Fitting a helical minibinder to a NEAT domain

An exposed valine sits on a β-strand of this target, a NEAT domain-containing protein from Eubacteriales. It belongs to a patch of small side chains, edged with acidic residues, where a 69-residue helical minibinder was modelled to rest.

Target sequence: MKKQFLIFALATALLFGASGPAYAVENDAVEAYAIARASQYLDGYSVGIEARGNGKIAVAMTVDGTGIMEKIGVREVEIEYKANGVWHYYESQFASEHPEFYEYNSRDFVGTTYFQGTPGVSYRVTLTVYARNSKGSDTGYITSYTVVCK

Starting binder: MSPVLKEALKILQEAEDLKAAFREIKNKLEARLEAVKGDEEEGSQTVHYLISLTFIFLAVREEKRRAAQ

Computed backbone of the complex, before any changes:
Amino acid sequence: MKKQFLIFALATALLFGASGPAYAVENDAVEAYAIARASQYLDGYSVGIEARGNGKIAVAMTVDGTGIMEKIGVREVEIEYKANGVWHYYESQFASEHPEFYEYNSRDFVGTTYFQGTPGVSYRVTLTVYARNSKGSDTGYITSYTVVCK
Amino acid sequence: MSPVLKEALKILQEAEDLKAAFREIKNKLEARLEAVKGDEEEGSQTVHYLISLTFIFLAVREEKRRAAQ
């Protein structure tokens, strides 16, 4: 069995899932994925965020380079919370303290992290993504949709 | 685990090119997320699959790395 058939079958099932207009979507994954066509270093990047319960929030991150990079990944995960309709700084996680936020000699970065929030509070994250080869580097920014901590 | 995620796990475990399989599954989930734009429940579920896929990919990569040692 070819993996191509399994992937097609999965995609078909996902694309034909139940879909109907119920409510407007404030944030969706189209906003969480950017194609960096103007960059000589970055092809695209994504961020996902999910409340896992007990205050735990999961963050999933990808960065796609234009080719093999000496260094590629996420320089910073900036976390914000919402209070009284306004977003406030909560915490940052830096690659300097999270060596797993970079991959080396790779086209792609895939990573995860977690943080603790307060149940009932809304959070979002902004990634500073980075890719470098021998000729130069570039950065990008992407902000997740909002999640309510559980 | 949902049937969607169980199938993704199987595809990744059997893949010869793990990153290519991950990119294909991710691209299709992102296309579905756009297709269900305006459906809060379907959008939220699709994002859950995208996030879960990333965790599954990292687990499978580690499993294959250890098996190759």
């Amino acid at each position: 069995m070819k993996k191509q058939f399994l992937i097609f079958a999965l995609a078909t099932a996902l694309l034909f899932g139940a879909s109907g207009p119920a409510y407007a979507v404030e944030n969706d994954a189209v906003e969480a994925y950017a194609i960096a066509r103007a960059s000589q270093y970055l092809d695209g990047y994504s961020v996902g965020i999910e409340a896992r319960g007990n205050g735990k929030i999961a963050v999933a991150m990808t960065v796609d380079g234009t080719g093999i990079m000496e260094k590629i990944g996420v320089r910073e995960v900036e976390i914000e919370y919402k209070a009284n309709g306004v977003w406030h700084y909560y915490e940052s996680q830096f690659a300097s303290e999270h060596p797993e936020f970079y991959e080396y000699n790779s086209r792609d970065f895939v990573g995860t992290t977690y943080f603790q929030g307060t149940p009932g509070v809304s959070y979002r994250v902004t990634l500073t993504v980075y890719a470098r080869n021998s000729k130069g580097s570039d950065t990008g920014y992407i902000t997740s949709y909002t999640v309510v901590c559980k | 685990m949902s049937p969607v995620l169980k199938e993704a796990l199987k595809i990744l475990q059997e893949a010869e090119d793990l990153k290519a399989a991950f990119r294909e599954i991710k691209n299709k989930l992102e296309a579905r997320l756009e297709a269900v734009k305006g459906d809060e429940e379907e959008g939220s579920q699709t994002v859950h699959y995208l996030i879960s896929l990333t965790f599954i990919f990292l687990a499978v990569r580690e499993e294959k790395r250890r098996a190759a040692q």

The binder's F22, F57 and L58 gathered around that valine, V110, while its I51, T54 and F55 covered neighboring strands. Its K19, R23 and R61 reached the acidic rim. All structures and binding effects here were computed, and none was measured. Each design was compared with the baseline, the best sequence up to that point.

Design 1 changed R to V at position 32, a helix 2 residue with no steady target contact. This was predicted to impair binding. No reliable pose emerged, and the contacts did not explain why, though valine's poor fit in helices may have mattered.

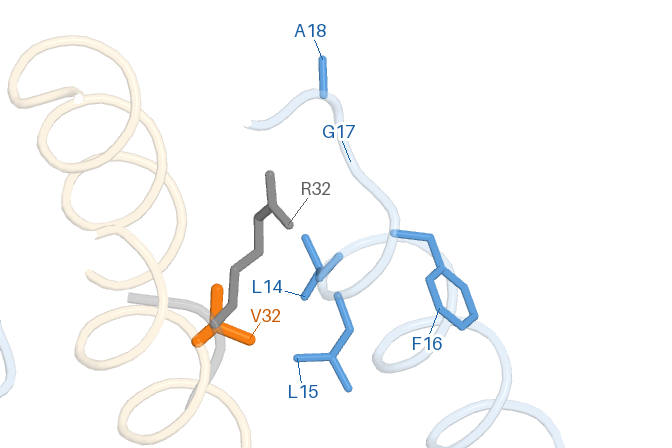
R to V at position 32, overlaid on the baseline pose near target L14 to A18, with the old side chain gray, the new one orange and target residues blue. Each close-up shows one of several predicted models, with close polar atoms joined by dashes; the discussion ignores those that don't recur across predictions.

Design 2 changed D to F at position 17, in the loop before helix 2, where the aspartate had no lasting hold on the target. Predicted affinity decreased, and the binder could not be placed confidently. An exposed aromatic ring may suit this turn less than a small polar group.

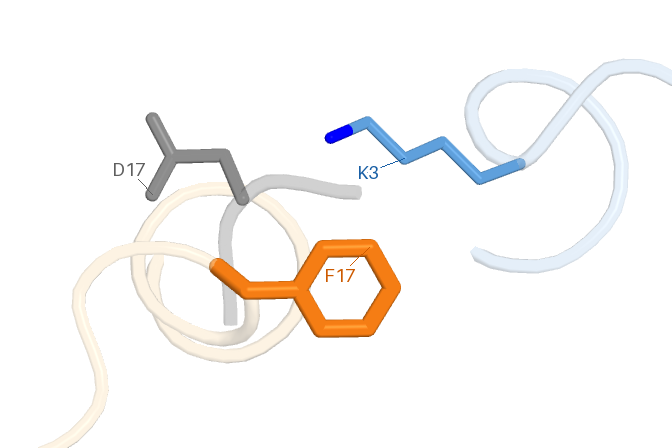
D to F at position 17, overlaid on the baseline pose near target K3.

Design 3 tried D to Y at position 17, the same loop site. It too was predicted to be damaging and left the pose uncertain. A hydroxyl on the ring was no remedy, suggesting that bulk or loss of the aspartate was the problem.

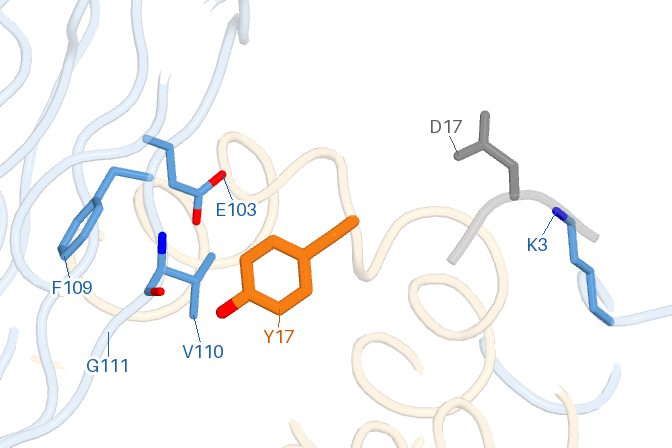
D to Y at position 17, overlaid on the baseline pose near target K3, E103 and V110.

Design 4 changed T to L at position 54, where helix 3 rested on target A60. Predicted affinity fell, with no dependable pose. Leucine is longer than threonine and may not have fitted where the helix lay close to the sheet.

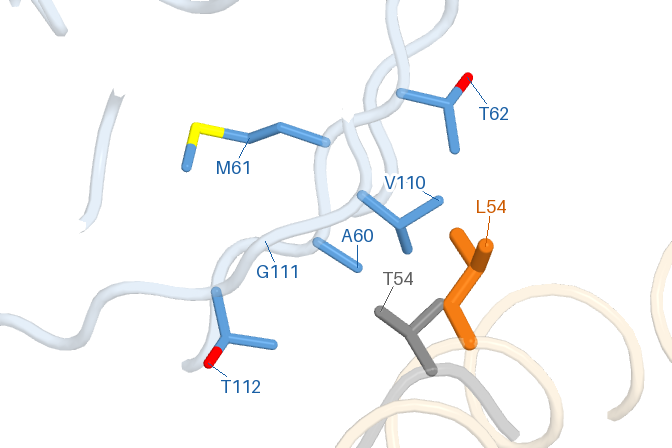
T to L at position 54, with target A60, T62, V110 and T112.

Design 5 combined E to D at position 14 with E to D at position 34, in helices 1 and 2. Neither glutamate had a steady target partner. The pair was predicted to be tolerated but was not kept. The pose shifted, yet both aspartates retained the charge and stayed clear of the target.

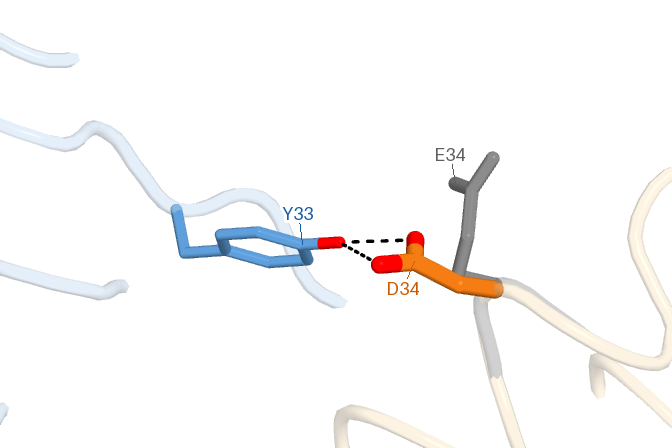
E to D at position 34 near target Y33, with the old binder overlaid on the new pose.

Design 6 changed K to E at position 19. This helix 2 lysine formed a salt bridge with target E103 and hydrogen bonds to S106 and the D108 backbone. Predicted affinity was essentially unchanged, and the baseline stayed. The pose moved and the glutamate only grazed D108, so the lysine's exposed polar contacts may have been worth little.

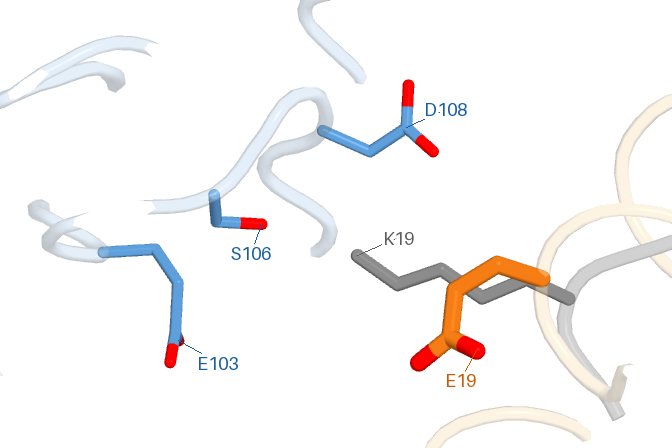
K to E at position 19, with target E103, S106 and D108.

Design 7 paired A to E at position 35, a helix 2 site without steady contact, with R to H at position 61, whose arginine reached from helix 3 to target E103. Together they were predicted to impair binding, and no clear pose formed. Short, mostly neutral histidine would struggle to keep that salt bridge, though either change could have been responsible.

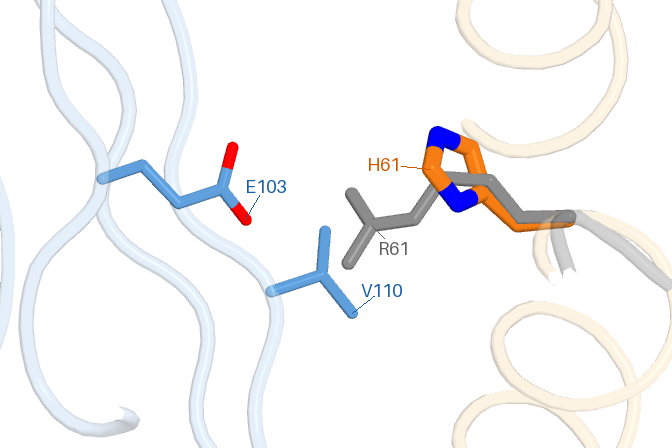
R to H at position 61, overlaid on the baseline pose with target E103 and V110.

Design 8 changed E to H at position 24, a helix 2 residue then lacking a steady partner. The change was predicted to be neutral and was set aside. Despite a shift in pose, histidine found no partner either.

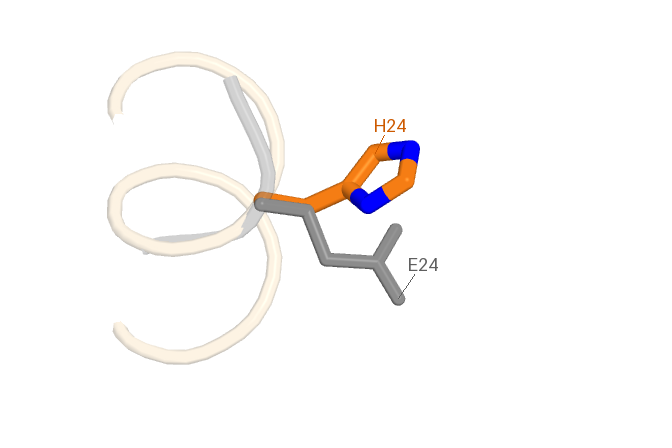
E to H at position 24, with the old binder overlaid on the new pose and no target residue close enough to draw.

Design 9 made A to K at position 21, a non-contacting site in helix 2, and R to K at position 61, the partner of target E103. Predicted affinity decreased and the pose became unreliable. Keeping the charge at 61 was not enough here. Arginine's reach may matter, but the lysine at 21 could also have been at fault.

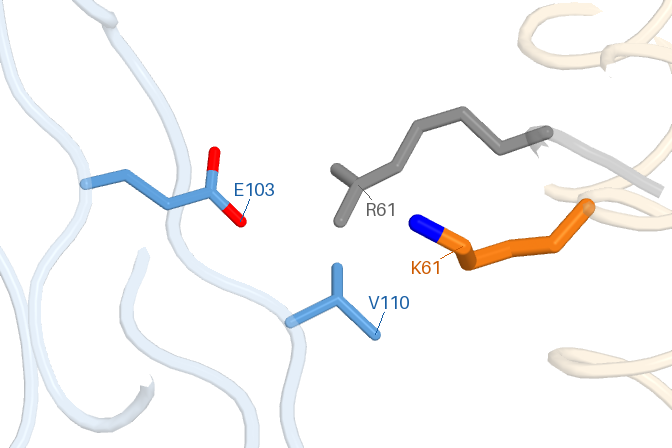
R to K at position 61, overlaid on the baseline pose with target E103 and V110.

Design 10 changed E to Q at position 7, in helix 1, which had no stable contact there. It was predicted to be tolerated, leaving the baseline in place. The pose shifted, but glutamine also remained unengaged, so the charge apparently mattered little.

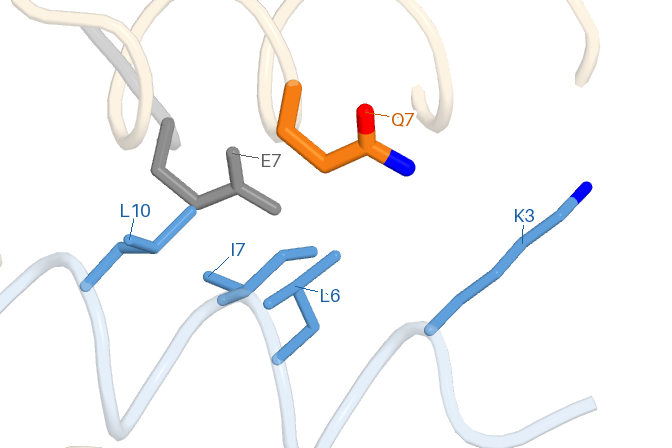
E to Q at position 7, with target K3, L6, I7 and L10.

Design 11 changed V to S at position 47, where helix 3 just brushed target A29. Predicted affinity increased greatly, and this became the baseline. In a shifted pose, serine nestled against A29, V30 and E31 and hydrogen-bonded to the E31 backbone. Binder S44 also bonded to the A29 backbone, L33 met target E31, and E34 bonded to target Y33. A small polar side chain probably let the helix approach this strand and satisfy its backbone, which valine could not do.

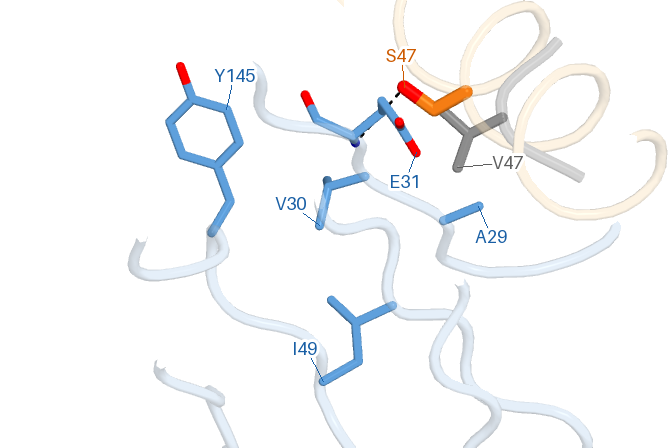
V to S at position 47, with target A29, V30 and E31.

Design 12 combined K to P at position 26, which lay against target T62, with F to W at position 55, which covered target A58, T112 and Y114. The pair was predicted to be severely damaging, with no trustworthy pose. Proline could have disrupted helix 2 and tryptophan could have crowded the sheet, but their effects were not separated.

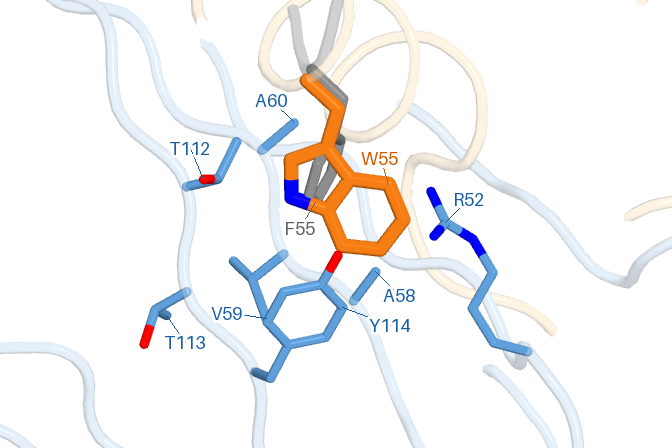
F to W at position 55, overlaid on the baseline pose with target A58, T112 and Y114.

Design 13 changed only F to Y at position 55, the ring over target A58, T112 and Y114. This was predicted to impair binding. Tyrosine kept that packing and added hydrogen bonds to the V59 and T113 backbone. As the pose shifted, binder K26 gained target D64 and E30 gained Y33, but S44 and S47 lost their contacts with A29, and E34 its bond to Y33. Accommodating the hydroxyl may have cost more elsewhere than it earned locally.

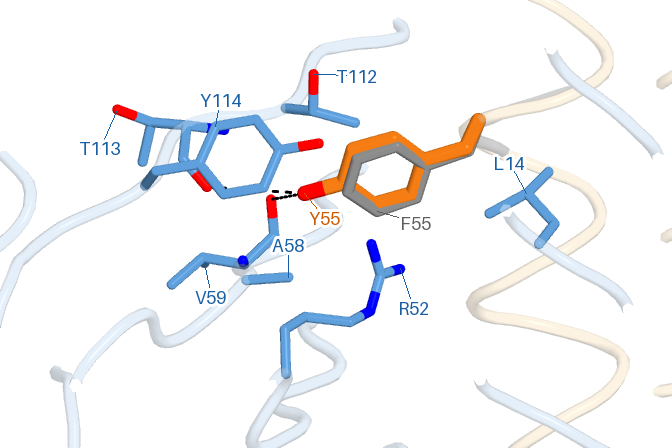
F to Y at position 55 with target A58, V59 and T112 to Y114, the old binder overlaid on the new pose.

Design 14 changed E to G at position 24, which now leaned on I7 in the target's N-terminal helix. Predicted affinity dropped sharply, and no convincing pose remained. Since histidine had been tolerated on the earlier baseline, glycine's tendency to loosen helices is a plausible cause, alongside the lost packing.

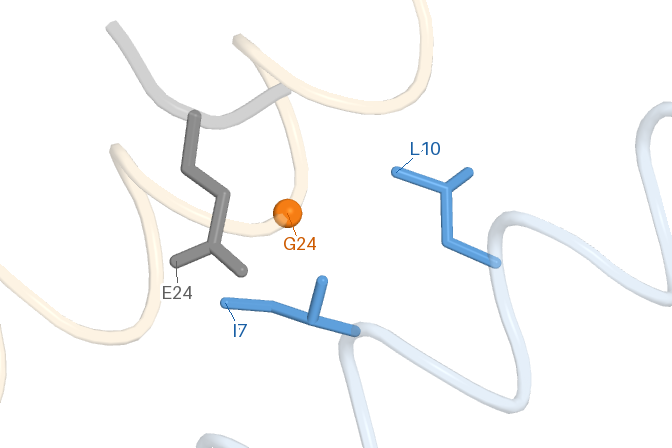
E to G at position 24, overlaid on the baseline pose with target I7 and L10.

Design 15 made K to M at position 28 and E to Q at position 30, both in helix 2. The lysine touched target I7, while the glutamate had no steady partner. The combination was predicted to be advantageous and became the baseline. Methionine packed against target L10 and A11, and glutamine lightly touched Y33 and S46. Binder E14 also met target L6, and K26 bonded to S46. A nonpolar chain plausibly suited that greasy helix better than lysine, although neither change was tested alone.

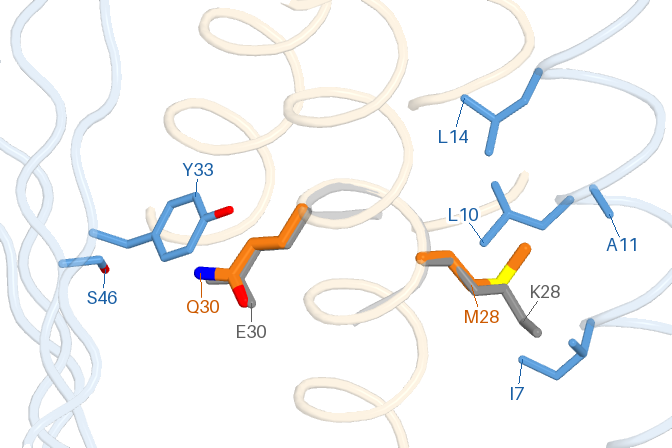
K to M at position 28 and E to Q at position 30, with target I7, L10, A11, Y33 and S46.

Design 16 changed E to A at position 41, a helix 3 residue that skimmed target N27. Predicted affinity held about level, and the change was not kept. Alanine made no steady contact, and binder K26 traded target S46 for a salt bridge with D64. The glutamate's glancing contact seemed dispensable.

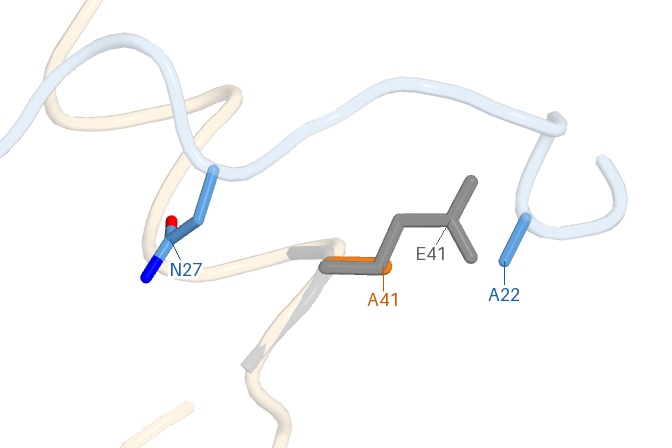
E to A at position 41, with target A22 and N27.

The best overall was design 15, carrying S47, M28 and Q30. It had a confidently modelled interface and was predicted to bind far better than the start.

Final binder: MSPVLKEALKILQEAEDLKAAFREIKNMLQARLEAVKGDEEEGSQTSHYLISLTFIFLAVREEKRRAAQ

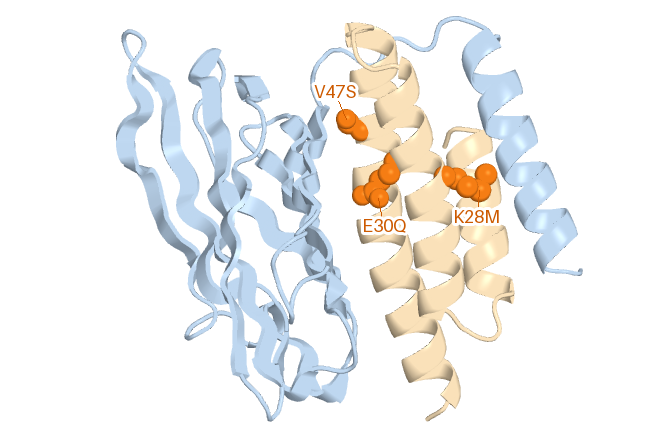
The final complex, with the target pale blue, the binder pale orange and the changed side chains as orange spheres.

The predictions favor a close, largely nonpolar fit to the target's sheet. Binder F22, F57 and L58 surrounded V110, and I51 covered G48 to E50, though none of these was varied. Threonine was preferred to leucine at binder position 54, and phenylalanine to tyrosine at 55. The clearest preference was a small hydrogen-bonding residue at 47, facing the target's A29 to E31 strand.

The target's N-terminal helix appears to welcome nonpolar partners such as binder I11, I25 and M28, the last adopted together with Q30. At the acidic rim, binder R61 seems worth keeping, whereas K19 was replaceable. The predictions argue against aromatic rings at binder position 17, extra bulk against the sheet, and valine at 32, glycine at 24 or, less certainly, proline at 26 within helix 2.